# Fitting a nanobody to a truncated hemoglobin

A phenylalanine is the lone aromatic residue in this site on a group 1 truncated hemoglobin from Gammaproteobacteria. Around it, helices and a loop present aliphatic side chains bordered by charged ones.

Target sequence: MRFLPLALAQAALLSLIACAQQPAQDASLYQDLGEQPGITRIVEGMLLNIAGDRRVVRHFEDIDIVRLRDKLVEQICVEAGGPCIYTGDSMEESHKGQQLTPSDFNALVENLQDAMDQQGIAVTAQNRLLARLAPMREQVIDR

Starting nanobody: QVQLQESGGGLVQPGGSLRLSCAASGTYSRILHMGWYRQAPGKERELVASIALSGSANYAESVEGRFTISRDNVKNTLYLQMNSLKPEDTAMYYCRDDFRDSWGQGTQVTVSS

Predicted complex (target, then binder):
Amino acid sequence: MRFLPLALAQAALLSLIACAQQPAQDASLYQDLGEQPGITRIVEGMLLNIAGDRRVVRHFEDIDIVRLRDKLVEQICVEAGGPCIYTGDSMEESHKGQQLTPSDFNALVENLQDAMDQQGIAVTAQNRLLARLAPMREQVIDR
Amino acid sequence: QVQLQESGGGLVQPGGSLRLSCAASGTYSRILHMGWYRQAPGKERELVASIALSGSANYAESVEGRFTISRDNVKNTLYLQMNSLKPEDTAMYYCRDDFRDSWGQGTQVTVSS
């Protein structure tokens, strides 16, 4: 009888520990991008690159570009493991009716890469960010 | 549409100071990236200074240390504080929305005795 209560208590404690443990969010990419200020500079640079890119600038002519800048900063911060909350619409709803093609998406990625290069971001950090953004391609193309 | 209106130009003696202002109005209240540009008679238009929404600023070498760009994001107004003015600073000064490639009408700065 004393043996059974102790065994049940140990099993319950181990079960609670196992259920409560979740992987810690890795913020090393957030730090490598220069945290909130660095991500802000990257996004502002990306949008300036887009302004000079005839392949894609038409998608940005009649929008609130400052609101887009704020939402991109939030998005990248979250994806990089930073202490941010995304407060915009879903990626599908945000791109509804924009008719982005695969080539448009590739051009936007190039503009982001160029902005990271201009900020001196290490190539390994750039590749880690792009890998985390890659699943969003299906959410934005031809919406 | 954004509309840009410059003010604060005028005639000033060498070594003097002026403060230029550029007010933005229209459909979108905030501008991502703004700049001051100038064009002297017979010369091409050139960048003087630019500033991002975040406050990151850049200056032409010829004005660094003498001019200060700033912006008020609540008023949507861009400023250029020009100190230690020289005759070669004489030009028409233009405000620009660098993202939309929109220009103001310009304000004349004349540095002369």

All structures and binding effects here come from computation, not experiment. Numbering is sequential along each chain, without an antibody scheme. Each step makes a substitution in the nanobody and is compared with the baseline, the best design so far.

## CDR1 and CDR2 along the helices

What does p.Leu32Phe do in CDR1? It ranks far worse. Leu32 packs on the target's Leu47, Ile65 and Arg69, whereas the variant has no reliable pose. Both side chains are hydrophobic, so the ring's size or shape may be the problem.

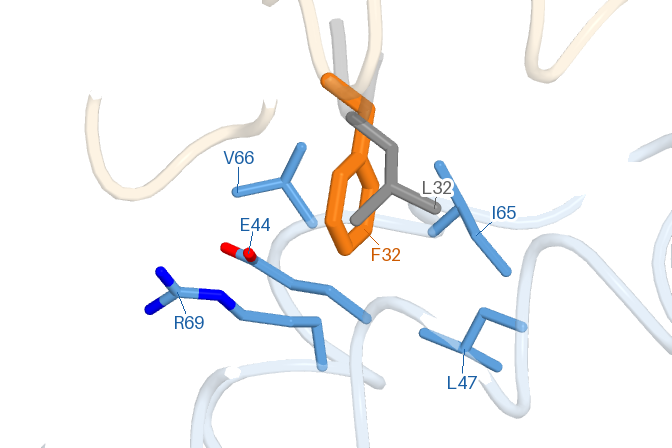
p.Leu32Phe is overlaid near target Leu47, Ile65 and Arg69, with the old side chain gray, the new one orange and target residues blue. Only one of the repeated predictions is pictured each time, with dashes for its possible hydrogen bonds; the description keeps to bonds found in a majority of the models.

How does p.Ser54Arg fare in CDR2? The design ranks much worse. Ser54 hydrogen-bonds to target Glu44, including through the backbone, but with arginine the complex cannot be modelled confidently. Although arginine complements glutamate's charge, it is probably too long to keep that close geometry.

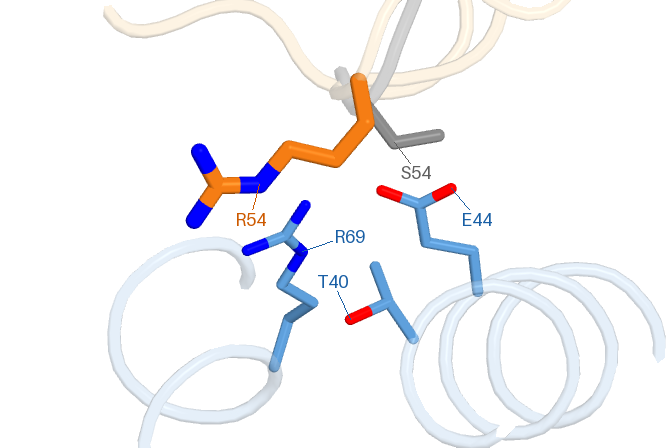
p.Ser54Arg is overlaid near target Thr40, Glu44 and Arg69.

What follows from p.Arg30Trp in CDR1? This variant ranks far worse. Arg30 rests on target Val66, with acidic Asp64 nearby, and tryptophan yields no dependable pose. A flexible, positive side chain may suit this edge better than a rigid ring.

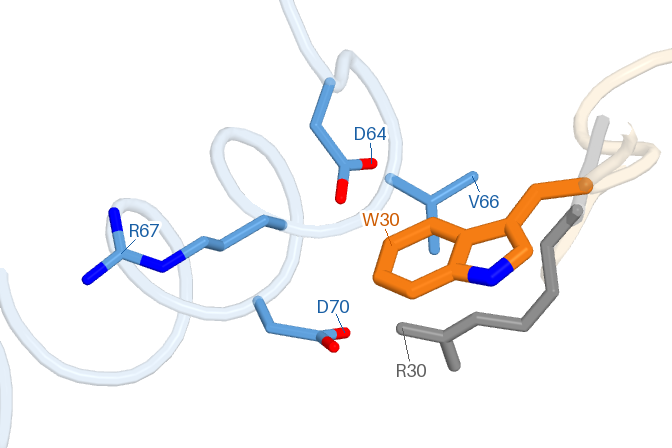
p.Arg30Trp is overlaid near target Asp64, Val66, Arg67 and Asp70.

Where does p.His33Tyr, also in CDR1, leave the design? It ranks about the same, so histidine stays. His33 packs on target Leu48, and tyrosine keeps that contact while reaching Glu44. Added contact need not bring a predicted gain.

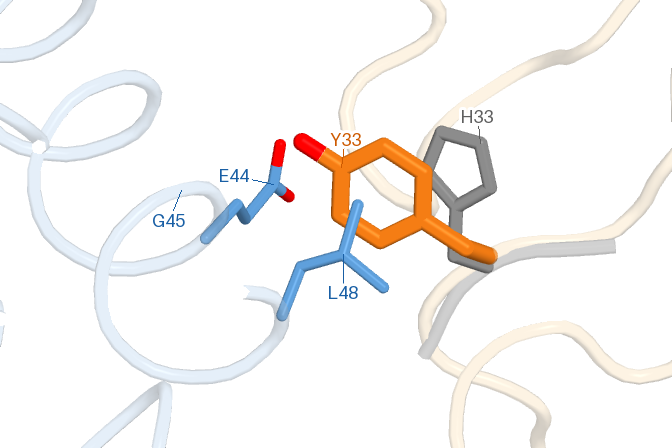
p.His33Tyr is shown with target Glu44, Gly45 and Leu48.

What about p.Leu53Val in CDR2? The result ranks far worse. Leu53 lies against target Val66 and Arg69, while the valine variant cannot be placed with confidence. Valine is shorter and branches nearer the backbone, so it may fail to reach them.

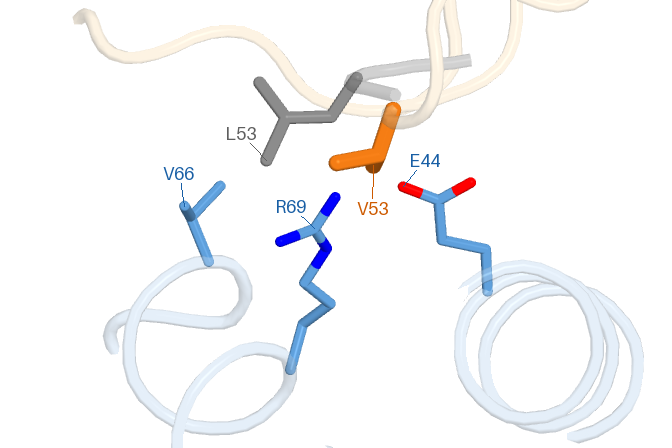
p.Leu53Val is overlaid near target Glu44, Val66 and Arg69.

## The hydrophobic patch around target Leu47

What comes of p.Phe99Tyr in CDR3? It ranks much worse. Phe99 nestles against the target's Leu47, Ala51, Phe60 and Ile65, and tyrosine leaves the pose uncertain. Burying a hydroxyl without a hydrogen-bond partner is costly, which may be what happens here.

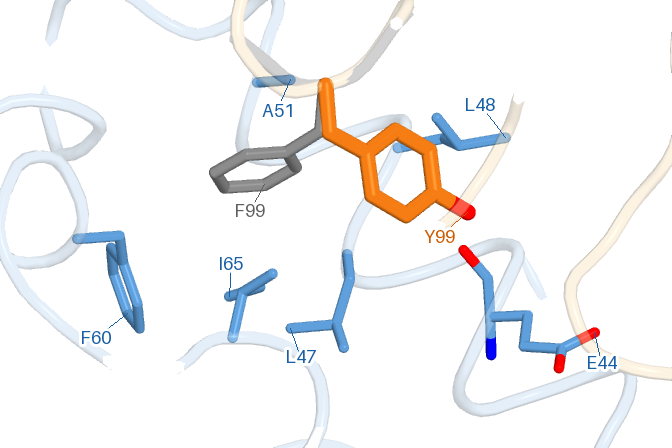
p.Phe99Tyr is overlaid near target Leu47, Ala51, Phe60 and Ile65.

How does p.Phe99Leu compare? This design also ranks far worse. The ring's packing on that patch gives way to a model with no trustworthy pose. Leucine is nonpolar too, but may be too small to fill the space.

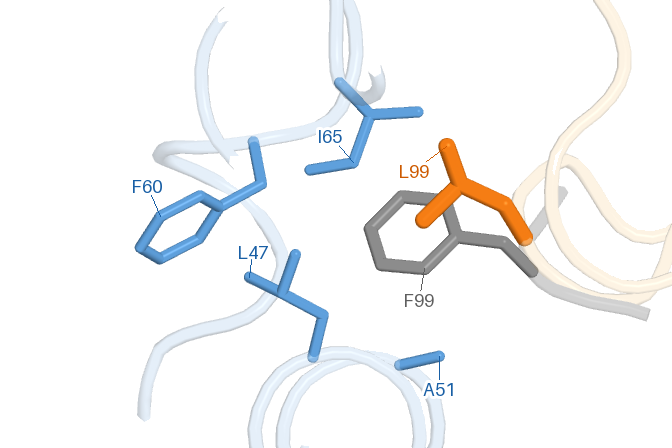
p.Phe99Leu is overlaid near target Leu47, Ala51, Phe60 and Ile65.

What happens with p.Leu32Trp in CDR1? The variant ranks far worse. In a different pose, Trp32 keeps target Leu47 and Ile65, loses Arg69, and adds Leu48, Ile50, Ala51 and Phe60. It occupies the patch Phe99 used, suggesting that its bulk does not fit the original arrangement.

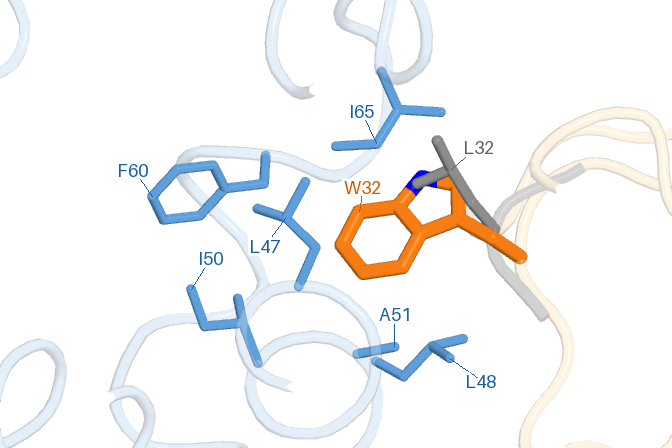
p.Leu32Trp is shown in superposition with target Leu47, Leu48, Ile50, Ala51, Phe60 and Ile65.

## Beside target Leu48 and Glu44

What does p.His33Ala do in CDR1? It ranks better and becomes the baseline. Alanine still touches target Leu48. The binder's Leu32 now packs there too, and its Ser56 meets target Arg41, though Phe99 loses target Phe60. A small side chain may let neighboring residues settle more favorably.

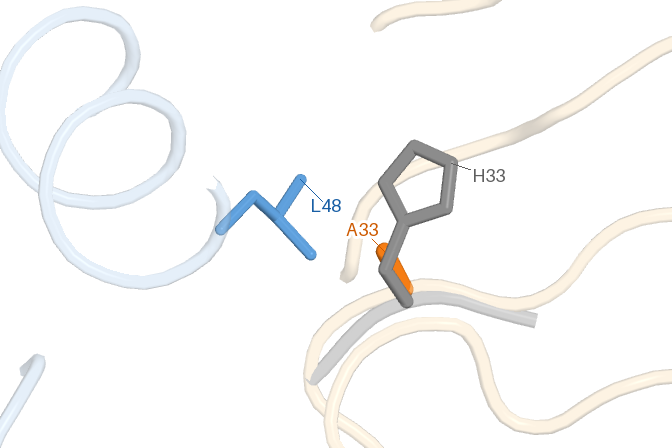
p.His33Ala is shown with target Leu48.

And p.Ala33Gln on this baseline? That ranks far worse. The pose changes, and position 33 leaves target Leu48 to graze Asp64, Ile65 and Val66. Size alone cannot explain this, since histidine and tyrosine both fit. A flexible polar amide may be a poorer partner for leucine than a ring or methyl group.

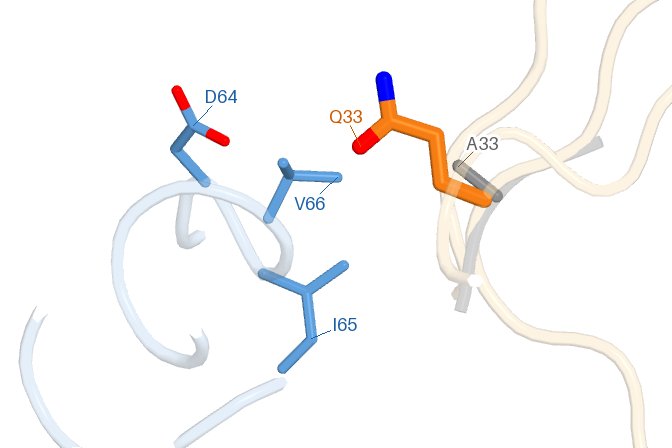
p.Ala33Gln is shown in superposition with target Asp64, Ile65 and Val66.

How does p.Ala52Arg play out in CDR2? The design ranks much worse. Ala52 only brushes target Glu44, whereas Arg52 hydrogen-bonds to the backbone of target Asp62 in another pose. The original arrangement probably lacks room for a long side chain.

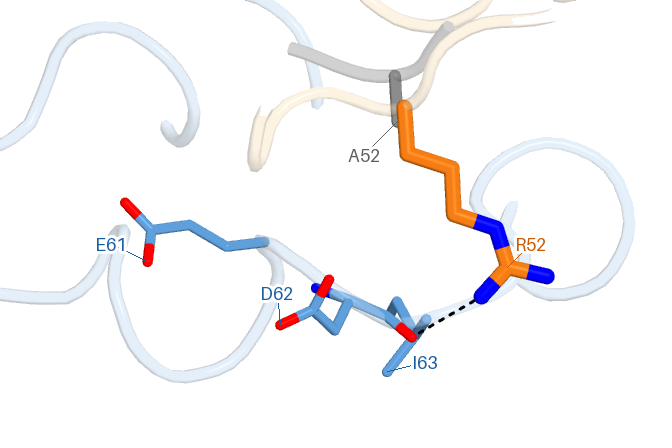
p.Ala52Arg is shown in superposition with target Glu61, Asp62 and Ile63.

## CDR3 and neighboring CDR1

What is the effect of p.Asp101Gly in CDR3? It ranks better and joins Ala33 in the baseline. Neither residue touches the target steadily, and the binder's Leu32 loses target Ile65, so contacts do not explain the gain. Glycine might ease the loop's shape, or removing a negative charge might help near an acidic target loop.

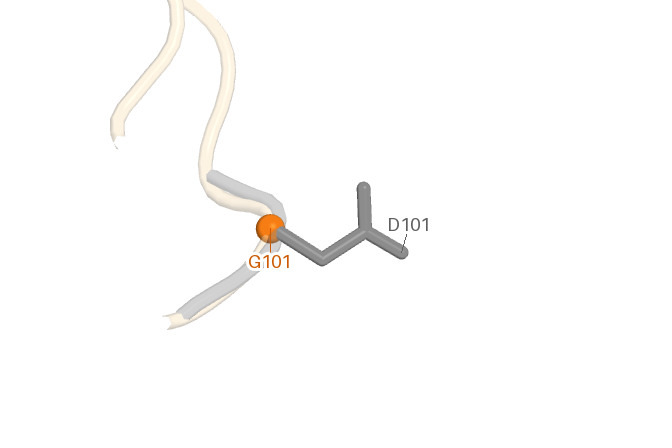
The close-up shows p.Asp101Gly, with no target residue near enough to draw.

What does p.Phe99Trp bring? The variant ranks about level, and phenylalanine is kept. Tryptophan retains target Leu47, Ala51 and Ile65 and adds Ile50 and Phe60. The binder's Leu32 regains target Ile65, and its Ala52 packs on Glu44. However, Tyr28 loses target Ile63 and Asp64, and Arg30 loses a salt bridge with Asp64. The gains and losses plausibly cancel.

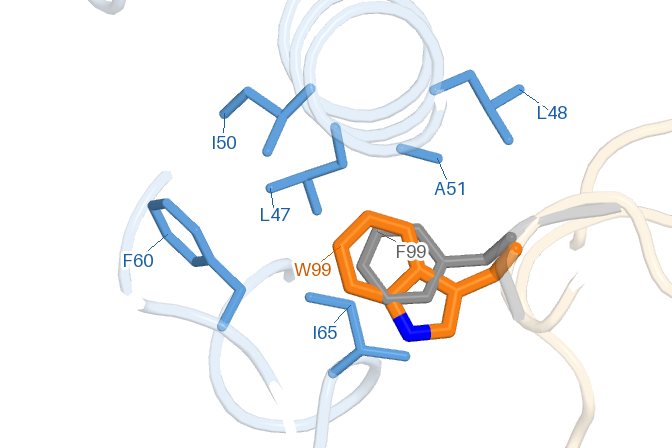
p.Phe99Trp is shown with target Leu47, Leu48, Ile50, Ala51, Phe60 and Ile65.

How does p.Leu32Phe fare with Ala33 and Gly101 present? Again it ranks far worse. Phenylalanine keeps target Leu47 and Leu48 but trades Arg69 for Glu44 and Ile65. With the earlier results, this suggests that leucine's shape fits where aromatic rings do not.

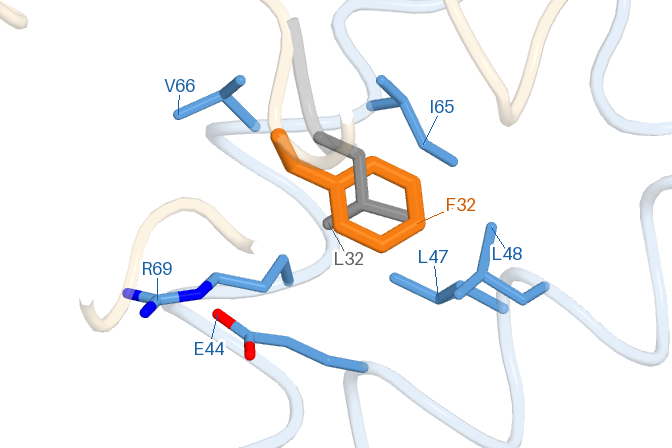
p.Leu32Phe is shown with target Glu44, Leu47, Leu48, Ile65, Val66 and Arg69.

And p.Phe99Leu in the same setting? It ranks much worse. The binder adopts another pose, in which position 99 leaves target Ala51 and Ile65, along with Leu47. Leu99 instead packs on Glu44, Leu48 and Arg69, with a backbone hydrogen bond to Arg69. A large ring seems necessary to hold CDR3 on the patch.

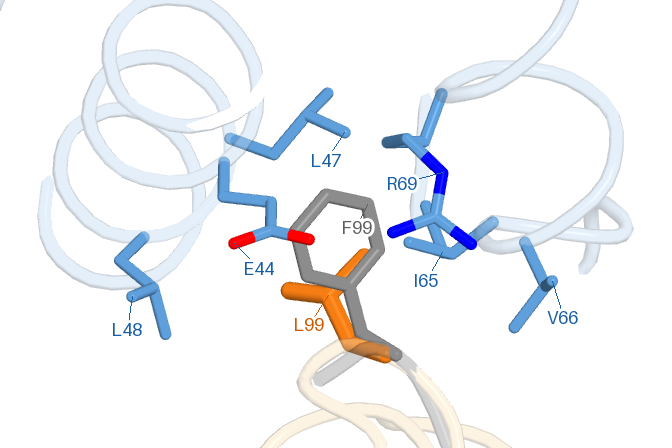
p.Phe99Leu is shown in superposition with target Glu44, Leu47, Leu48, Ile65, Val66 and Arg69.

## The whole interface

The best design carries p.His33Ala + p.Asp101Gly. It ranks far better than the start, and its interface is predicted with confidence.

Final nanobody: QVQLQESGGGLVQPGGSLRLSCAASGTYSRILAMGWYRQAPGKERELVASIALSGSANYAESVEGRFTISRDNVKNTLYLQMNSLKPEDTAMYYCRDDFRGSWGQGTQVTVSS

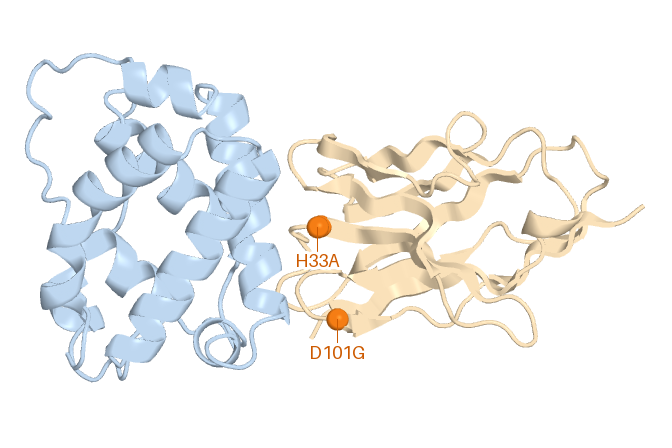
The final complex shows the target in pale blue, the binder in pale orange and the changed side chains as orange spheres.

The predictions favor a closely fitted hydrophobic center. Binder position 99 wants phenylalanine, or tryptophan, against target Leu47, Ala51 and Ile65. Leucine suits position 32, against target Leu47, Leu48 and Arg69, and position 53, against Val66 and Arg69. Alanine does best at 33, beside target Leu48, and glycine is preferred to aspartate at 101.

At the rim, the models favor small residues at 52 and 54, with Ser54 hydrogen-bonding to target Glu44. Arg30 pairs with target Asp64 and packs on Val66. Two untested binder residues complete the modelled interface: Tyr28 lies along target Asp62, Ile63 and Asp64, and Arg100 hydrogen-bonds to the backbone of Glu61 and Ile63.

The predictions argue against aromatic rings at 32, tryptophan at 30, glutamine at 33, arginine at 52 or 54, valine at 53, and tyrosine or leucine at 99.